# Shaping a nanobody against a PqqD family protein

The target is a PqqD family protein from Pseudomonadota: MEQLFRRSGDIFAAPLDESVLLLNAETGRYHGLNGVAARIWEMLEQPVGEAELVSGLVAEFDVTPEECRREVSAFLTHLRDRGLLSAE

The binder starts as this nanobody: QVQLVESGGGLVQVGGSLRLSCVVSGSVSSKYTIGWYRQAPGKRREMVADITSDGFMTYAGSVKGRFTISRDNAKKTSYLQMNNVKPEDTGVYYCRLESGNDYWGQGTQVTVSS

Predicted starting complex, target first:
Amino acid sequence: MEQLFRRSGDIFAAPLDESVLLLNAETGRYHGLNGVAARIWEMLEQPVGEAELVSGLVAEFDVTPEECRREVSAFLTHLRDRGLLSAE
Amino acid sequence: QVQLVESGGGLVQVGGSLRLSCVVSGSVSSKYTIGWYRQAPGKRREMVADITSDGFMTYAGSVKGRFTISRDNAKKTSYLQMNNVKPEDTGVYYCRLESGNDYWGQGTQVTVSS
């Protein structure tokens, strides 16, 4: 059974030139996302598993599935550590 | 052994600008998060900004729109561009590298004067 990842409920997004700027209202911190990171955040609008994230990104970007899995896993960890993913 | 050296600190007038640099030396992969923290007299060390190897940037709310973090992986260097500085930005600024282990530099003093 695959774990699903979902956004924290207190995150607001705004476009910033070629990036996405996230505000975490609970922590008061700002996060800048670009490229693949912005795409992953977009996919997290609905709860989604790591395998689906990898599959979607491989279809859109020039990356091997193995490389993509490593990058997605690391990025999800970064999001969790910064309170951007739900604890659930 | 991994070593972090901060530079660029000093005296700056309110509203002015200053650029801090952190050079990483030693054996470390490009897969590290590097960040800037600061400690004002009588306060605990607080996060200012960090940037992951894939370019994911995080900023404290107190520096919104005024500071920009960047990194040059070829030079193993992180920069903190400080603009429109305020008196509350005064403190010792530390570079931090996270790559499985946690490394800190010795810090560089920034003093904002009116």

The site on the target has two sides. Strands supply Leu21 and the stretch from Gly28 to Asn34, while a helical face supplies Glu71, Ala74, Phe75, His78, Leu79 and Arg82, followed by Leu84 in a loop. Residues are numbered sequentially along each chain, with no antibody scheme.

All structures and binding effects here are computed, and none is measured in a laboratory. Each round makes replacements in the reference, the best binder so far. Initially this is the starting nanobody, which cannot be placed reliably on the target.

## Serine in place of Thr58

What does serine in place of Thr58 do in the binder's CDR2 loop, whose contacts are as yet unknown? Predicted binding is essentially unchanged. Dropping a methyl group while keeping the hydroxyl leaves the pose uncertain, and the reference stands.

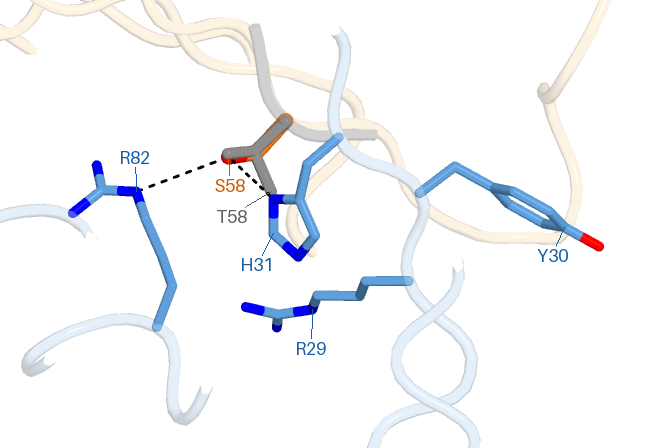
Serine (orange) in place of Thr58 (gray), with target Arg29, Tyr30, His31 and Arg82 in blue. Only one of the repeated predictions is pictured each time, with dashes for its possible hydrogen bonds; the text counts only contacts that most of the models share.

## Asparagine in place of Thr52

Thr52, also in CDR2, has no known partner either, so how does asparagine fare in its place? It is expected to hurt. A longer amide replaces a branched alcohol, but without a dependable pose the cause stays open.

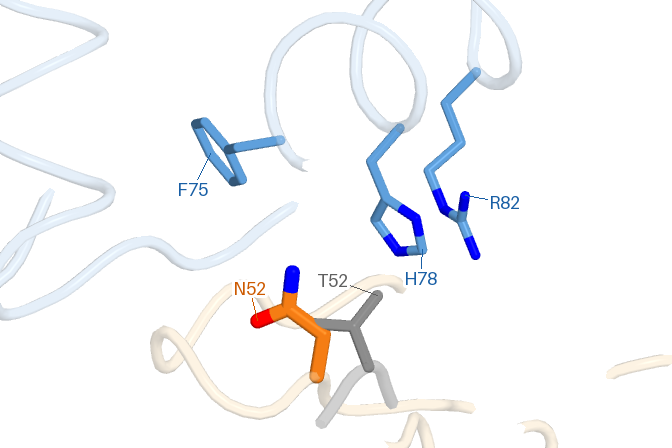
Asparagine in place of Thr52, with target Phe75, His78 and Arg82.

## Aspartate, tryptophan and proline in place of Thr33, Asp50 and Gly55

With contacts still undefined, what follows from aspartate in place of Thr33 in CDR1, plus tryptophan in place of Asp50 and proline in place of Gly55 in CDR2? Predicted binding is reduced. Charge, bulk and backbone freedom change together and no clear pose emerges, so the blame cannot be assigned.

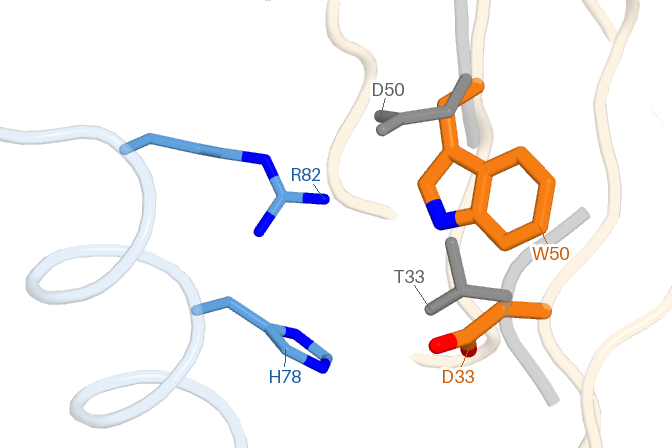
Tryptophan in place of Asp50 and aspartate in place of Thr33, with target His78 and Arg82.

## Tyrosines in place of Asp50 and Thr52, tryptophan in place of Phe56

What if the same unplaced CDR2 takes tyrosines in place of Asp50 and Thr52, and tryptophan in place of Phe56? The set is expected to hurt. The added aromatic surface does not settle the binder's position, leaving no contacts to interpret.

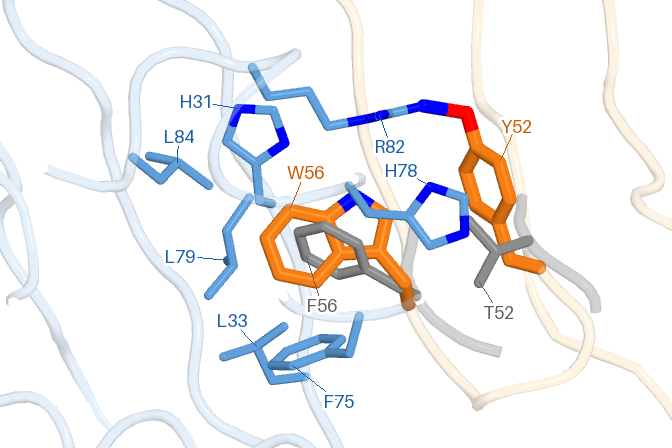
Tryptophan in place of Phe56 and tyrosine in place of Thr52, with target His31, Phe75, His78 and Arg82.

## Asparagine, leucine and methionine in place of Ser30, Gly55 and Phe56

How about asparagine in place of Ser30 in CDR1, with leucine in place of Gly55 and methionine in place of Phe56, again positions without known contacts? Predicted binding is greatly improved, and this design becomes the reference.

A pose now appears. Met56 lies against target His31, Leu33, Phe75, Leu79 and Arg82, bridging strand and helix. Leu55 only grazes target Gly32, and Asn30 makes no lasting contact. Flexible methionine may fit this largely hydrophobic pocket better than a rigid ring, but the gain belongs to the three replacements together.

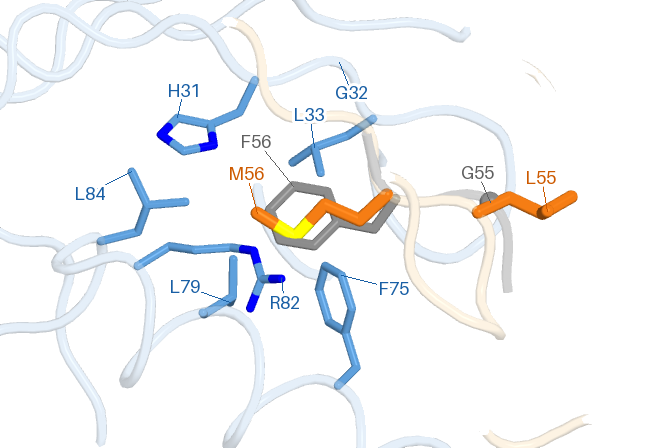
Methionine in place of Phe56 and leucine in place of Gly55, with target His31, Gly32, Leu33, Phe75, Leu79 and Arg82.

## Threonine in place of Asp54

Asp54 in CDR2 rests on target Phe75 and hydrogen-bonds to target His78. What happens with threonine in its place? It is expected to help, and it is carried forward.

Thr54 keeps the hydrogen bond and packs against target Ala74, Phe75 and His78. That histidine also gains a hydrogen bond from binder Thr52 and packing from Met56, although binder Gly61 loses its backbone bond to target Gly28. A neutral side chain with a methyl group probably suits this partly nonpolar patch better than a carboxylate.

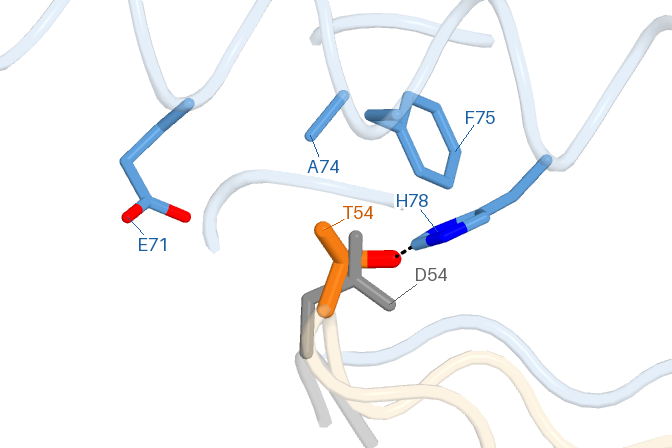
Threonine in place of Asp54, with target Glu71, Ala74, Phe75 and His78.

## Serine in place of Thr52

Thr52 now both packs against target His78 and hydrogen-bonds to it, so what does serine do in its place? Predicted binding is sharply reduced. Serine keeps both interactions, so the contacts do not explain the drop. Threonine's branch may help hold the hydroxyl or the loop in position.

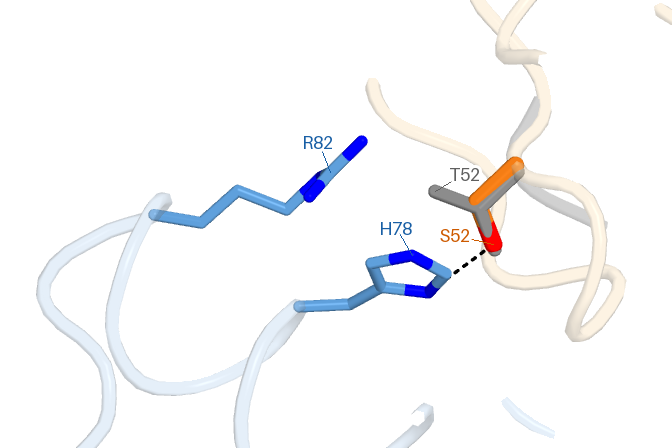
Serine in place of Thr52, with target His78 and Arg82.

## Isoleucine in place of Thr33

What comes of isoleucine in place of Thr33, a CDR1 residue that just brushes target Arg82? The replacement is expected to hurt. Isoleucine makes the same faint contact, which leaves the cause unclear, though a nonpolar group may be unwelcome beside that charge.

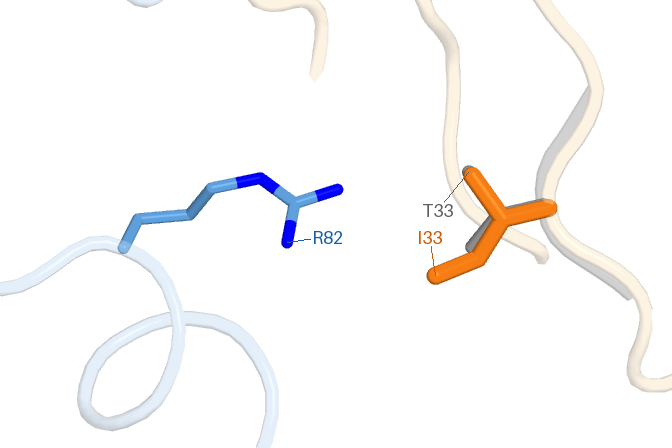
Isoleucine in place of Thr33, with target Arg82.

## Leucine in place of Thr58

Thr58 sits against target Arg29 and His31 and hydrogen-bonds to the histidine. How does leucine fare in its place? Predicted binding falls steeply. Leucine keeps the packing and also reaches target Arg82, but its side chain cannot hydrogen-bond. The extra contact apparently does not repay the loss of a small, well-placed hydroxyl.

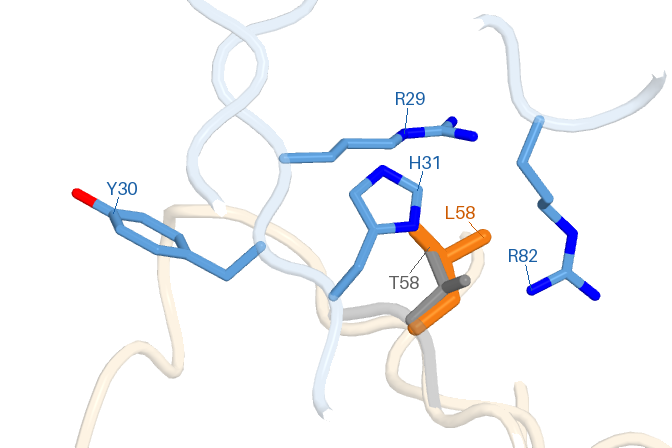
Leucine in place of Thr58, with target Arg29, Tyr30, His31 and Arg82.

## Glutamine in place of Leu55

Leu55 only skims target Gly32, so what follows from glutamine in its place? Predicted binding stays about level, and the reference keeps leucine. Glutamine touches Gly32 just as lightly, suggesting that this position does not need a hydrophobic side chain.

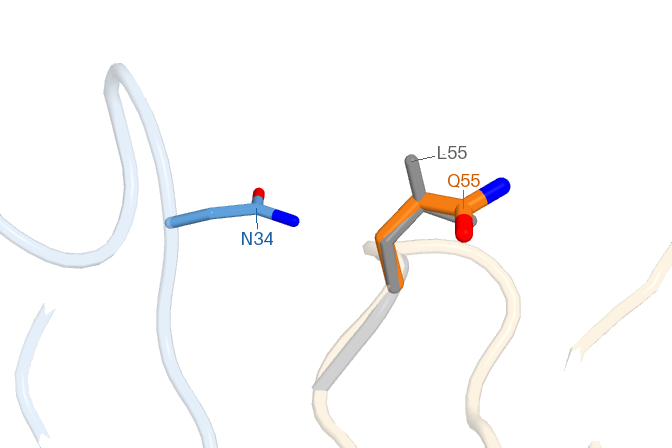
Glutamine in place of Leu55, with target Asn34.

## Histidine in place of Lys31

What about histidine in place of the binder's Lys31, a CDR1 residue with no persistent target contact? It is expected to make little difference and is not kept. The histidine finds no steady partner either, which probably explains the result. The backbone bond from binder Gly61 to target Gly28 returns without evident benefit.

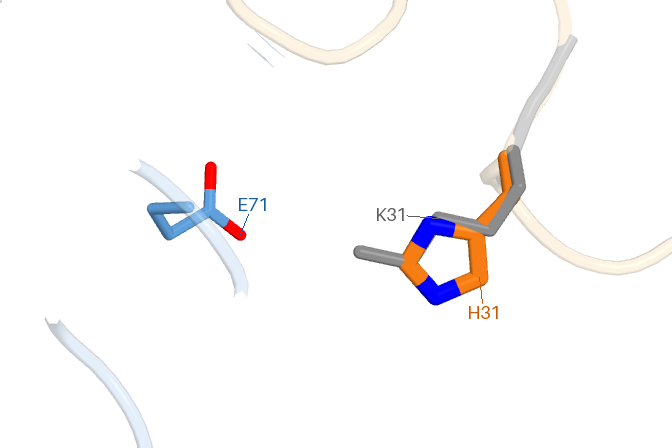
Histidine in place of Lys31, with target Glu71.

## Arginine in place of Tyr59

Tyr59 in CDR2 pairs with target Tyr30 through a backbone hydrogen bond. What does arginine do in its place? Predicted binding is reduced. The backbone bond survives, but binder Met56 loses contact with target His31 and Leu84, so the long, charged side chain may disturb the fit nearby.

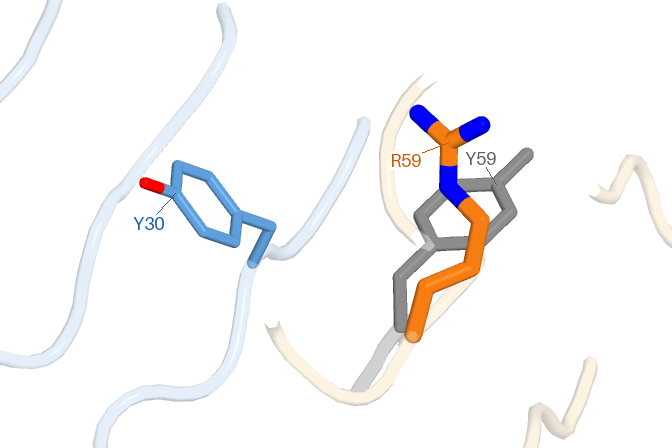
Arginine in place of Tyr59, with target Tyr30.

## Alanine in place of Tyr59

Starting from the same backbone pairing with target Tyr30, what does alanine do in place of Tyr59? Predicted binding is about unchanged, and tyrosine stays. The bond persists, since it needs no side chain. Tyrosine's ring seems to add little, so arginine's penalty probably comes from arginine itself.

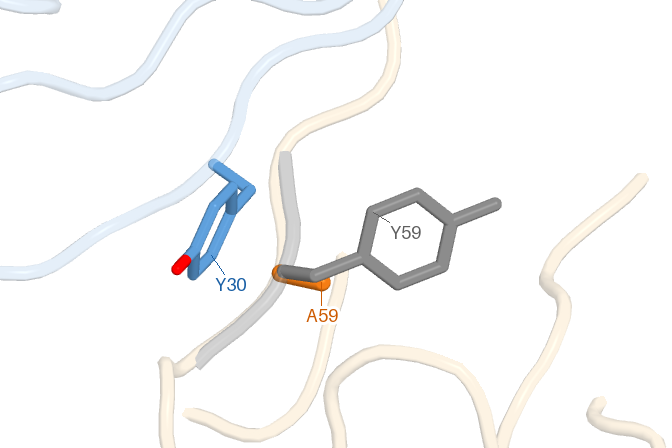
Alanine in place of Tyr59, with target Tyr30.

## Tryptophan in place of Tyr59

And what does tryptophan do in place of Tyr59, whose link to target Tyr30 runs through the backbone? Predicted binding is improved, giving a new reference.

Trp59 retains the bond and adds packing against target Tyr30 and Gly32, while framework Lys64 of the binder gains contact with target Leu21. The larger indole plausibly covers strand surface that tyrosine does not. A position that tolerates alanine can still have something to offer.

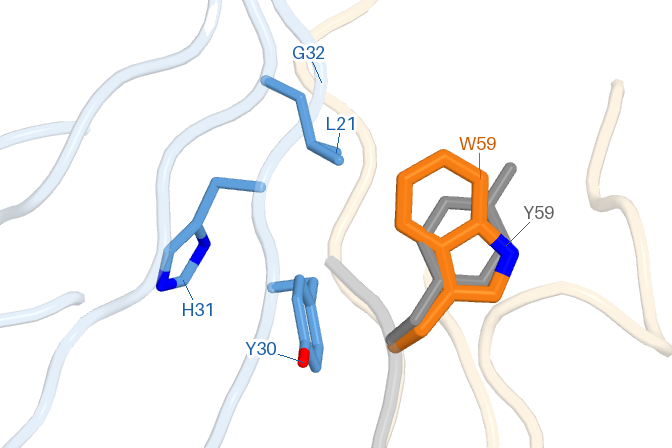
Tryptophan in place of Tyr59, with target Leu21, Tyr30, His31 and Gly32.

## Glutamate, tyrosine and phenylalanine in place of Asp50, Thr52 and Met56

Binder Asp50 forms a salt bridge with target Arg82, Thr52 bonds to target His78, and Met56 fills the pocket. What happens with glutamate, tyrosine and phenylalanine in their respective places? Together they are expected to hurt.

Glu50 keeps the bridge, Tyr52 lies on target Phe75 and His78 without the hydrogen bond, and Phe56 trades target Arg82 for Leu84. Binder Lys31 reaches target Glu71, and Leu55 gains packing and a backbone bond with target Asn34. However, Thr54 loses its bond to target His78 and its packing on Ala74 and Phe75. The added bulk may shift the loop against the helix, though no single replacement can be blamed.

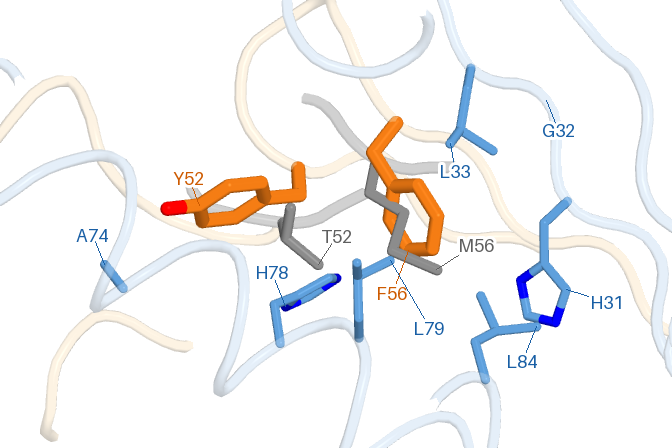
Phenylalanine in place of Met56 and tyrosine in place of Thr52, with target His31, Leu33, His78, Leu79 and Leu84.

## Glutamate in place of Thr54, tyrosines in place of Met56 and Trp59

Binder Thr54 contacts the target's helix, Met56 its pocket and Trp59 its strand. What follows from glutamate in place of the first and tyrosines in place of the other two? Predicted binding is greatly reduced, and the pose is no longer trustworthy. Altering all three footholds probably removes too much at once, but their shares cannot be separated.

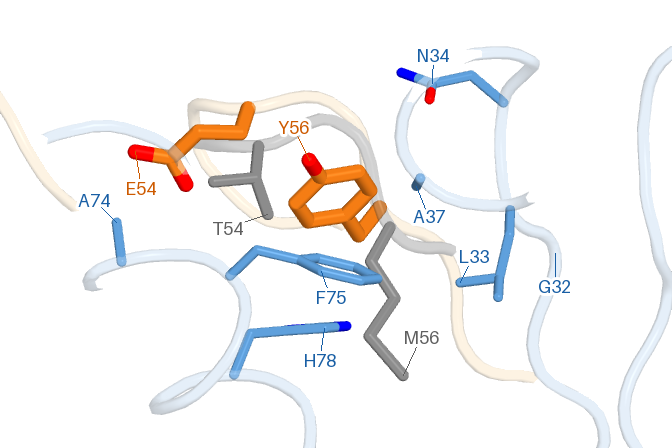
Tyrosine in place of Met56 and glutamate in place of Thr54, with target Leu33, Ala74, Phe75 and His78.

## Glutamate, phenylalanine and histidine in place of Asp50, Ser53 and Thr58

In CDR2, Asp50 pairs with target Arg82, Ser53 grazes target His78, and Thr58 engages target Arg29 and His31. How do glutamate, phenylalanine and histidine fare in their respective places? They are expected to hurt badly, and the binder can no longer be placed reliably. All three side chains grow, so crowding is one possible cause.

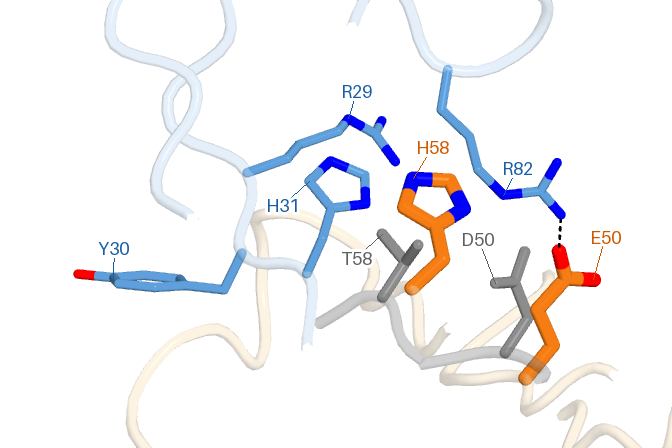
Histidine in place of Thr58 and glutamate in place of Asp50, with target Arg29, Tyr30, His31 and Arg82.

## Leucine in place of Thr58, beside Trp59

Thr58 still rests on target Arg29 and His31 and bonds to the latter. With Trp59 next door, what does leucine do in its place? Predicted binding is again much reduced. Leucine adds target Arg82 and forfeits the hydrogen bond, which strengthens the inference that the hydroxyl matters.

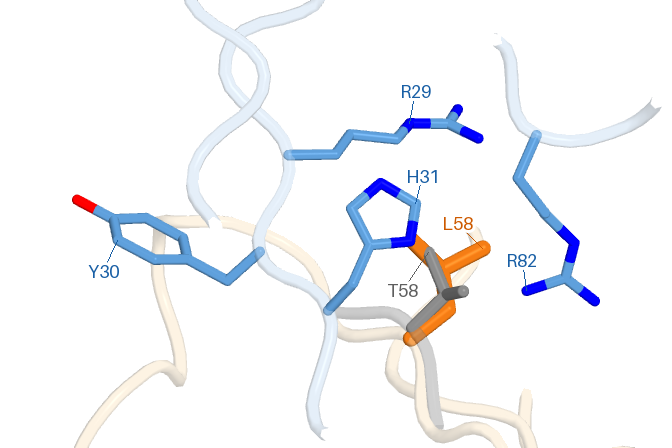
Leucine in place of Thr58, with target Arg29, Tyr30, His31 and Arg82.

## What this target wants

The best design carries Asn30, Thr54, Leu55, Met56 and Trp59. Its interface is modelled with confidence, and its predicted binding is greatly improved over the start.

Its sequence is: QVQLVESGGGLVQVGGSLRLSCVVSGSVSNKYTIGWYRQAPGKRREMVADITSTLMMTWAGSVKGRFTISRDNAKKTSYLQMNNVKPEDTGVYYCRLESGNDYWGQGTQVTVSS

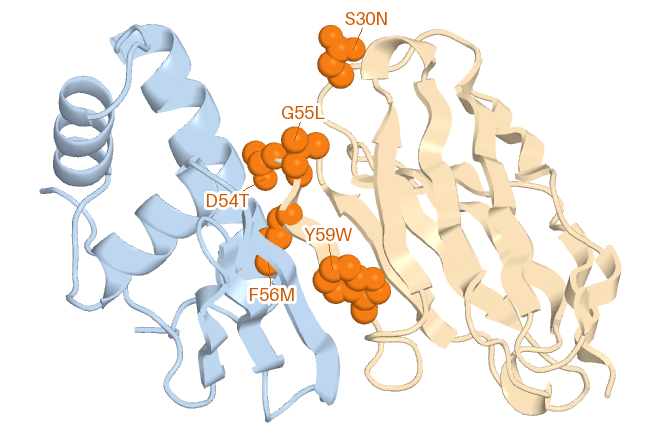
The final complex, with the target pale blue, the binder pale orange and the side chains that differ from the start as orange spheres.

The predictions favor a binder that lays CDR2 along the target's strand. Binder Met57, Trp59 and framework Gly61 make backbone hydrogen bonds to target Gly32, Tyr30 and Gly28, respectively. From the framework, Met47 adds packing on target Arg29, and Lys64 on target Leu21 and Tyr30.

Among binder side chains, they favor flexible, hydrophobic methionine at 56 between strand and helix, and broad tryptophan at 59. Threonines suit the target's histidines, with 52 and 54 bonding to His78 and 58 to His31, while Asp50 supplies a negative charge for target Arg82. Binder positions 31 and 55 each tolerate the one replacement tested alone.

The predictions disfavor serine or asparagine at 52, leucine at 58, isoleucine at 33, arginine at 59, and the tested combinations that bring new aromatic rings into positions 50 to 56.